# Fitting a nanobody to a Labrys phospholipase

This site on a phospholipase from Labrys posed a mixed chemical problem. Acidic side chains lay beside aromatic rings and glycine-containing loops, so a binder had to cover nonpolar surface without stranding charged or backbone groups away from water.

Target sequence: MTDPVTHGLVILLHGVAAFGYDLDPLAGVLRRSLPHTAVIAPDAPFAYERGPGRQWYSLEGVTPENRLARIAAARPAFDALIRSLVDAHGLADRLDRVALVGFSQGATLAFDAVARGPWPVGALVLLSGRFVAPEPFTPALATPVLLVHGSADEAVPSEETRRARAMLQEAAMTVESHIVRGVGHTISPTGMKLTRRFLRERL

Starting nanobody (VHH): EVQLVESGGGLVQPGGSLTLSCAASGFTVSTYYMAWYRQAPGKKRELVAYIERRGGTDYMKSVKGRFTISRDNAKNSVYLQMNSLRAEDTAVYYCAAAEVFKIDFYWGQGTLVTVSS

Predicted starting complex, target first:
């Protein structure tokens, strides 16, 4: 049941082979910090093929050459999920009060949603993502972006975040980027603090 | 250090039952995704069953209704109860554990189950 006096919505998007509840530590931090904002961590729409959990798109047979097409093909289900949550919270006309926070594969989809469109959300937080420039690149220019990545991430190289920062800065978007030394593929305490601060400033 | 030690494998007749055990050390089983996989000779390792951190379970189609995965947090152990065993269930069974945010599993050494008349 949505709270009709709720001022915002934060949607937390998990990585491959996970569930929304894996983001509960971050969700808890955000709920305490943003008491008038709903924080929801949905499960991705597809079962992971090789183990427990859910995914936004399959990594089976993925290559650098086909990844953009895979991401694009995943967008209809992603968009339907985001639209359902936005509608349930009464924010269809106030996307400036919606934030997307993605980790890993969830970050990949959230980036595409804002960089290709049509999701002009009030804040975008991208944690440890792999990013492909969409074609067309038609970003929501007013959406502020926070990028966070661990320097020791062996699943997704932190260069992905450096490249995404450069791409967004070239488009004259507001972007803040942090490479956290010695951190692997995870949402670190530093990453949680940065996300909390960023969202308090924007929602 | 994470370790998974399987036990309970053996020779059993078709229609029989076995209970496989997986004793974990170096982590708490309720904080990881726990799963059983199996690998028959010449075949790919396949997921048999898993138990997620909040206790939800799922099974491959061919074992649903015959196998039950369970977890005992006090003993830091995971079990696979296998009933109505068939020849095609013959395989090395592996206990596997996955940490939050990681998709790679830690693996046990395996325990052989042979279903033969």
């Amino acid at each position: 049941m949505t709270d009709p006096v709720t001022h915002g919505l934060v949607i937390l998007l998990h990585g491959v082979a996970a569930f929304g509840y894996d983001l509960d530590p971050l969700a808890g931090v955000l709920r305490r910090s943003l008491p008038h904002t709903a924080v929801i961590a949905p499960d991705a729409p597809f079962a992971y093929e090789r183990g427990p959990g859910r995914q936004w798109y399959s990594l089976e047979g993925v290559t650098p050459e086909n990844r953009l097409a895979r991401i694009a093909a995943a967008r209809p289900a992603f968009d339907a999920l985001i639209r359902s949550l936005v509608d349930a919270h009464g924010l269809a006309d106030r996307l400036d009060r919606v934030a997307l926070v993605g980790f890993s594969q969830g970050a990949t989809l959230a980036f595409d949603a804002v960089a290709r469109g049509p999701w002009p959300v009030g804040a975008l937080v991208l944690l440890s993502g792999r990013f492909v420039a969409p074609e067309p690149f038609t970003p929501a220019l007013a959406t502020p972006v926070l990028l966070v990545h661990g320097s020791a991430d062996e699943a997704v190289p932190s260069e992905e975040t450096r490249r995404a920062r450069a791409m967004l800065q070239e488009a004259a978007m507001t972007v803040e980027s942090h490479i956290v030394r010695g951190v692997g593929h995870t949402i670190s305490p530093t990453g949680m603090k940065l996300t909390r601060r960023f969202l308090r400033e924007r929602l | 250090e994470v370790q998974l030690v399987e036990s309970g494998g053996g020779l059993v007749q078709p229609g029989g039952s076995l209970t496989l055990s997986c004793a974990a050390s170096g982590f708490t089983v309720s904080t990881y995704y726990m799963a059983w996989y199996r690998q028959a000779p010449g075949k790919k390792r396949e997921l048999v069953a898993y138990i997620e951190r909040r206790g939800g379970t799922d099974y491959m189609k061919s074992v649903k209704g015959r196998f039950t995965i369970s977890r005992d947090n006090a003993k830091n152990s995971v079990y696979l109860q296998m009933n109505s065993l068939r020849a095609e269930d013959t395989a090395v069974y592996y206990c596997a554990a996955a940490e939050v945010f990681k998709i790679d599993f830690y693996w046990g050494q395996g325990t052989l189950v042979t279903v033969s008349s």

Binding was never measured; all structures and outcomes here are computed predictions. Numbering runs sequentially along each chain and follows no antibody scheme.

## Y33A, E52M, F101N

The predicted effect of Y33A, E52M and F101N on affinity was detrimental. In the starting binder, Y33 in CDR1 hydrogen-bonded to target D22, E52 in CDR2 hydrogen-bonded to target Y21, and F101 in CDR3 lay against target L23, F103, T186 and I187. The mutant could not be placed reliably, leaving its contacts unknown.

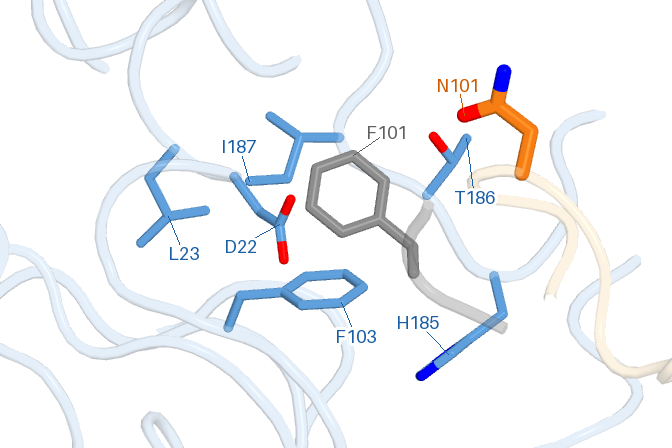
F101N overlaid on the earlier pose, with the old side chain gray, the new one orange, and target D22, L23, F103, H185, T186 and I187 blue. In every panel, a dashed line is a polar contact in that particular model; the description keeps to bonds found in a majority of the models.

## Y33E, R54F, F101T

Y33E, R54F and F101T together probably made a worse binder. R54 in CDR2 had formed a salt bridge with target D24, which phenylalanine cannot do, and glutamate at binder position 33 may have repelled target D22. No dependable pose emerged to test either idea.

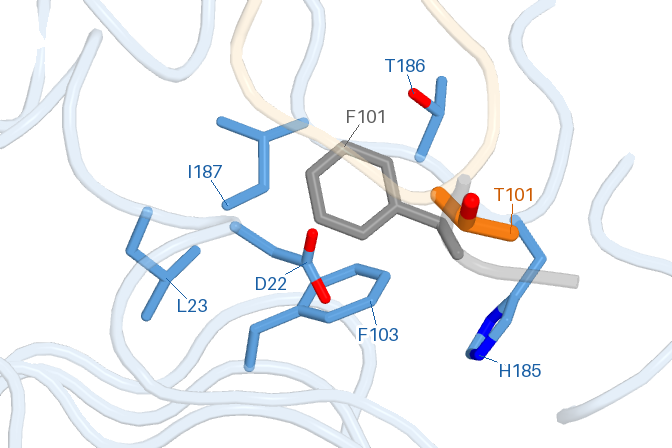
F101T with target D22, L23, F103, H185, T186 and I187.

## E52D, V100P, F105L

E52D, V100P and F105L were predicted to render the binder less potent at binding. Binder E52 had rested on target F19 and Y21, while V100 and F105 in CDR3 met target D22 and P52, respectively. The shorter aspartate might not have reached target Y21, but the mutant's placement was uncertain.

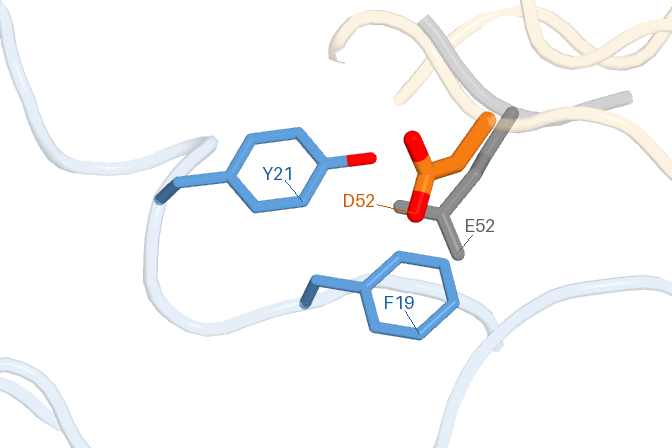
E52D with target F19 and Y21.

## Y50I, R53W, R54V

The CDR2 swaps Y50I, R53W and R54V gave a looser predicted binder than the working design. Binder Y50 had covered target P52, and the arginines had paired with target D22 and D24. No clear pose resulted, but losing positive charge opposite this acidic helix was a plausible cost.

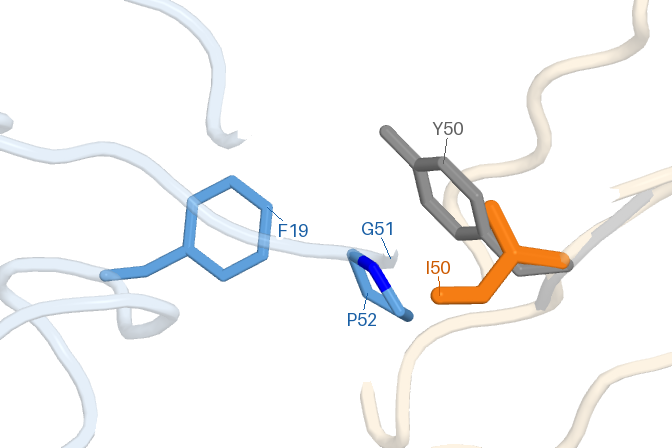
Y50I overlaid on the earlier pose, with target F19, G51 and P52.

## Y33L, R53A, I103L

The Y33L, R53A, I103L mutant looked like a worse binder in the prediction. It lost the side chains that had hydrogen-bonded and ion-paired with target D22, and reshaped the CDR3 residue touching target V16. With its geometry unresolved, the mild I103L swap could not be judged separately.

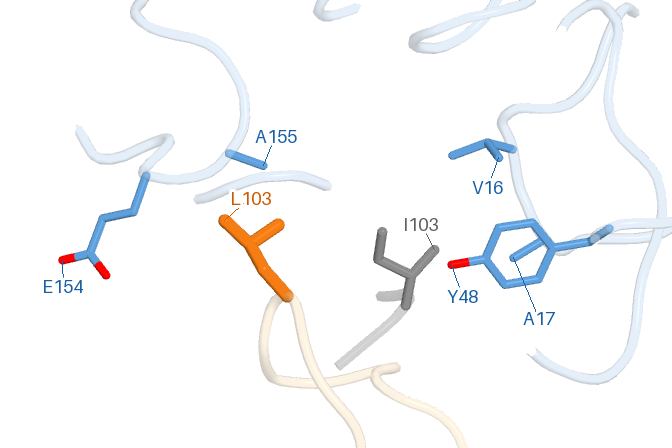
I103L overlaid on the earlier pose, with target V16, A17, Y48, E154 and A155.

## Y33N, V100L, I103T

Against Y33N, V100L and I103T, the working design was expected to remain the better binder. Its Y33 ring had covered target F19 and P52, its V100 target D22, and its I103 target V16. Smaller, polar asparagine and threonine may have covered the nonpolar patches poorly, although the new contacts could not be established.

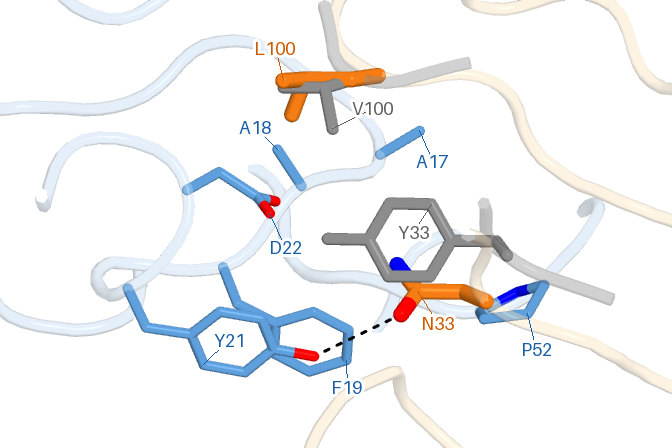
Y33N and V100L with target A17, A18, F19, Y21, D22 and P52.

## R53Y, R54V, V100N

The computed effect of R53Y, R54V and V100N on affinity was unfavorable. Both binder arginines had leaned on target Y21 while forming salt bridges, and binder V100 had touched target D22. Neutral replacements could not supply those bridges, and the mutant found no convincing orientation.

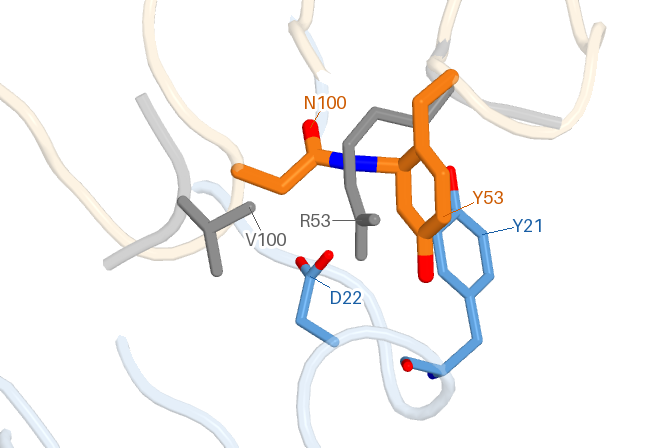
R53Y and V100N overlaid on the earlier pose, with target Y21 and D22.

## Y50E, R53H, F101R

Y50E, R53H and F101R were marked as a probable loss in predicted binding. Charges replaced the binder rings that had met target P52 and F103, while mostly neutral histidine replaced the salt-bridge partner of target D22. Burying charge is costly, though no trustworthy pose showed whether that happened.

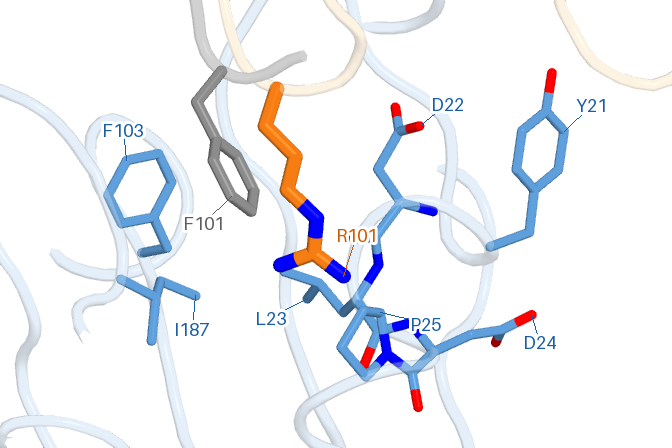
F101R overlaid on the earlier pose, with target Y21, D22, L23, D24, P25, F103 and I187.

## E52M, V100S, F105S

E52M, V100S and F105S were expected to weaken binding, and left the binding mode undetermined. Methionine could not reproduce the glutamate's hydrogen bond to target Y21. The serines also offered less surface where the binder had touched target D22 and P52.

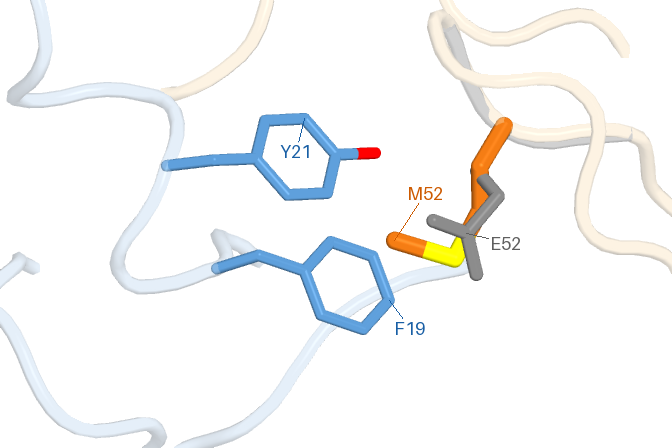
E52M overlaid on the earlier pose, with target F19 and Y21.

## Y33I, Y50F, F101H

With Y33I, Y50F and F101H under evaluation, the modelled binder was looser than the working design. Y50F kept the ring that had met target P52, but isoleucine could not hydrogen-bond to target D22, and histidine may have been too polar for target L23 and F103. The pose was too uncertain to say which mattered.

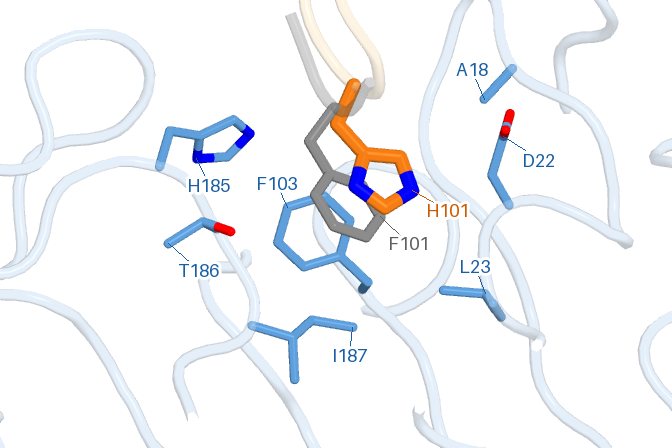
F101H with target A18, D22, L23, F103, H185, T186 and I187.

## E52S, R53K, F101R

The E52S, R53K, F101R mutant looked worse in predicted binding and had no settled placement. Lysine kept the charge that had paired with target D22, yet the combination still lost. Serine may have fallen short of target Y21, or arginine may have suited the nonpolar patch around target F103 poorly.

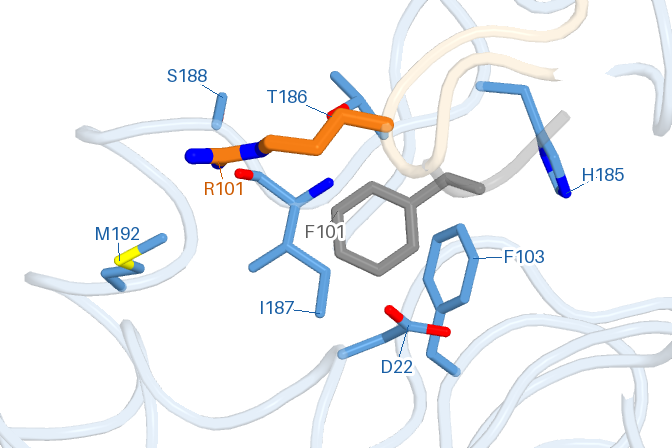
F101R overlaid on the earlier pose, with target D22, F103, H185, T186, I187, S188 and M192.

## A98V, V100P, D104E

With A98V, V100P and D104E in CDR3, the mutant was predicted to outperform the working design, and all three swaps were carried forward. Binder positions 98 and 104 made no stable target contact before or after, and P100 only grazed target D22, where valine had packed.

Elsewhere, binder Y50 gained contact with target F19, and binder F101 traded target T186 and I187 for D22. Proline restricts the backbone and may have repositioned the loop. However, V100P had also appeared in a losing mutant, so it could not take the credit alone.

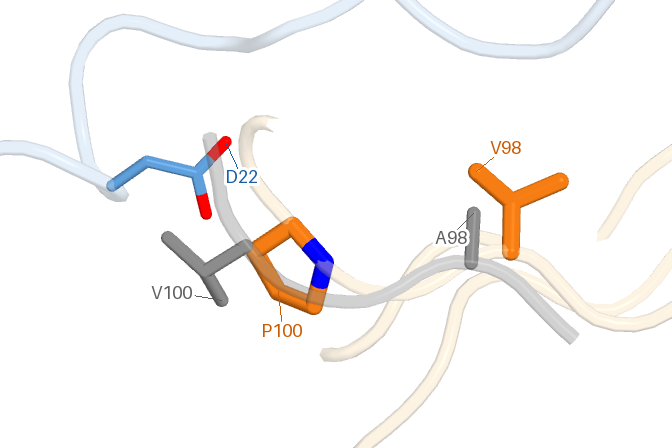
V100P and A98V with target D22.

## Y33F, R54F, F101Y

The predicted effect of Y33F, R54F and F101Y on affinity was severely detrimental. The swaps removed the hydroxyl bonded to target D22 and the charge paired with target D24, and added a hydroxyl to the ring beside target D22, L23 and F103. No reliable complex emerged, but keeping the rings was apparently insufficient when these polar groups changed.

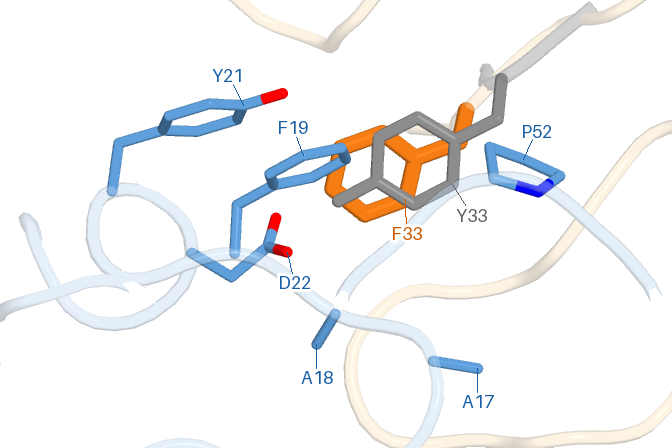
Y33F with target A17, A18, F19, Y21, D22 and P52.

## T31S, Y33H, K102L

T31S, Y33H and K102L gave a far better predicted binder, which became the working design. In CDR1, position 31 still had no lasting target contact. Binder H33, like the tyrosine before it, lay against target F19, Y21 and P52 and hydrogen-bonded to D22, suggesting that either polar ring could serve.

In CDR3, K102 had made no persistent contact, whereas L102 reached target H185. Leucine is easier to bury than lysine, which may explain the gain, although this swap was never tested alone.

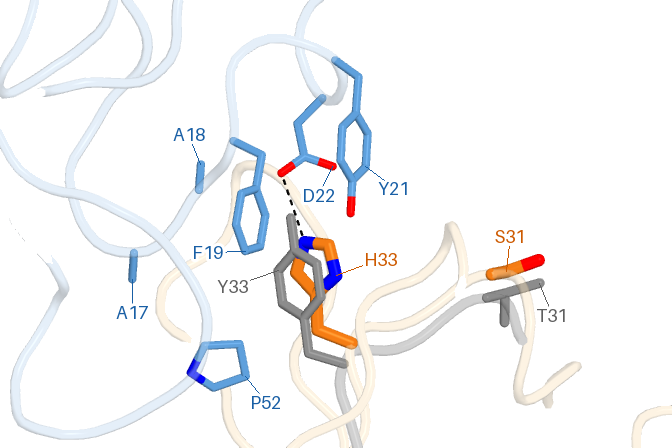
Y33H and T31S with target A17, A18, F19, Y21, D22 and P52.

## H33Y, M34N, F105N

H33Y, M34N and F105N were predicted to render the binder more potent at binding, and were kept. The restored Y33 retained contact with target F19 and P52 and the hydrogen bond to D22, but lacked histidine's contact with Y21. Binder position 34 in CDR1 had no stable contact either way, and N105 gave up phenylalanine's faint touch on target R50.

Meanwhile, binder P100 gained target A18, and binder F101 left target L23 and gained H14 and G15. The benefit may therefore have come indirectly through CDR3, but the contacts did not reveal which swap was responsible.

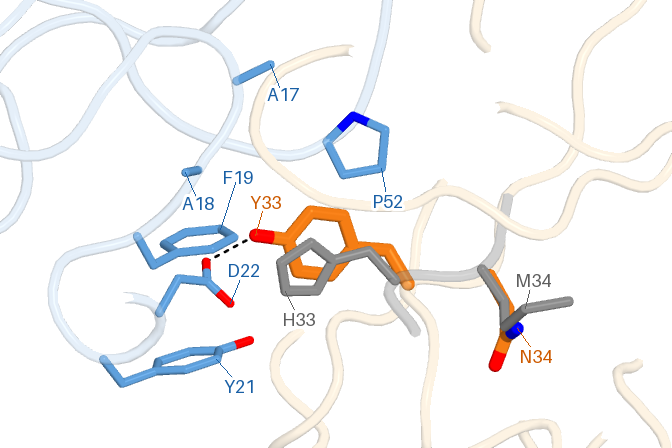
H33Y and M34N with target A17, A18, F19, Y21, D22 and P52.

## The resulting design

The best design carried T31S, M34N, A98V, V100P, K102L, D104E and F105N. It was predicted to bind far better than the start, with a confidently modelled interface.

Final sequence: EVQLVESGGGLVQPGGSLTLSCAASGFTVSSYYNAWYRQAPGKKRELVAYIERRGGTDYMKSVKGRFTISRDNAKNSVYLQMNSLRAEDTAVYYCAAVEPFLIENYWGQGTLVTVSS

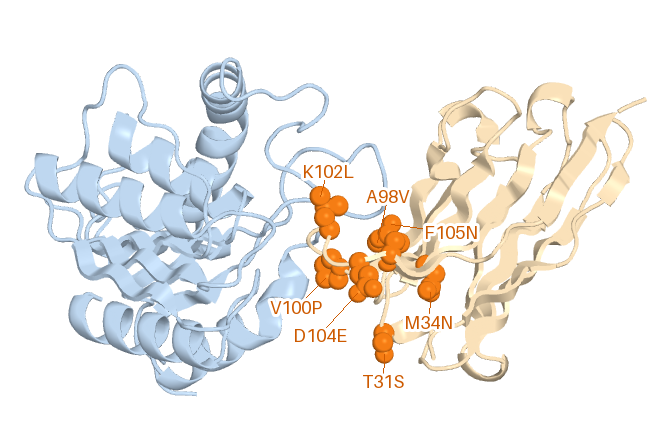
The whole final complex, with the target pale blue, the binder pale orange, and side chains that differ from the start as orange spheres.

## What this target wants

The predictions favored a hydrogen-bonding ring, tyrosine or histidine, at binder position 33, covering target F19 and P52 while reaching D22. In CDR2 they favored aromatic Y50 against target F19 and P52, E52 bonded to target Y21, and arginines at 53 and 54 opposite target D22 and D24. Framework Y37 and L47, never varied, met target R50 and G51.

In CDR3, the favored contact residues were nonpolar. Binder V98 finally rested on target P52, binder P100 on target A18 and D22, and binder L102 on target V16, A17 and Y48. Binder F101 nestled against target H14, G15, A18, D22 and F103, while its backbone hydrogen-bonded to that of target V16 and A17.

The predictions disfavored combinations that removed the CDR2 charges, took away the polar ring at binder position 33, or put a more polar side chain at 101. Because every mutant combined several swaps, each single-position preference remains an inference.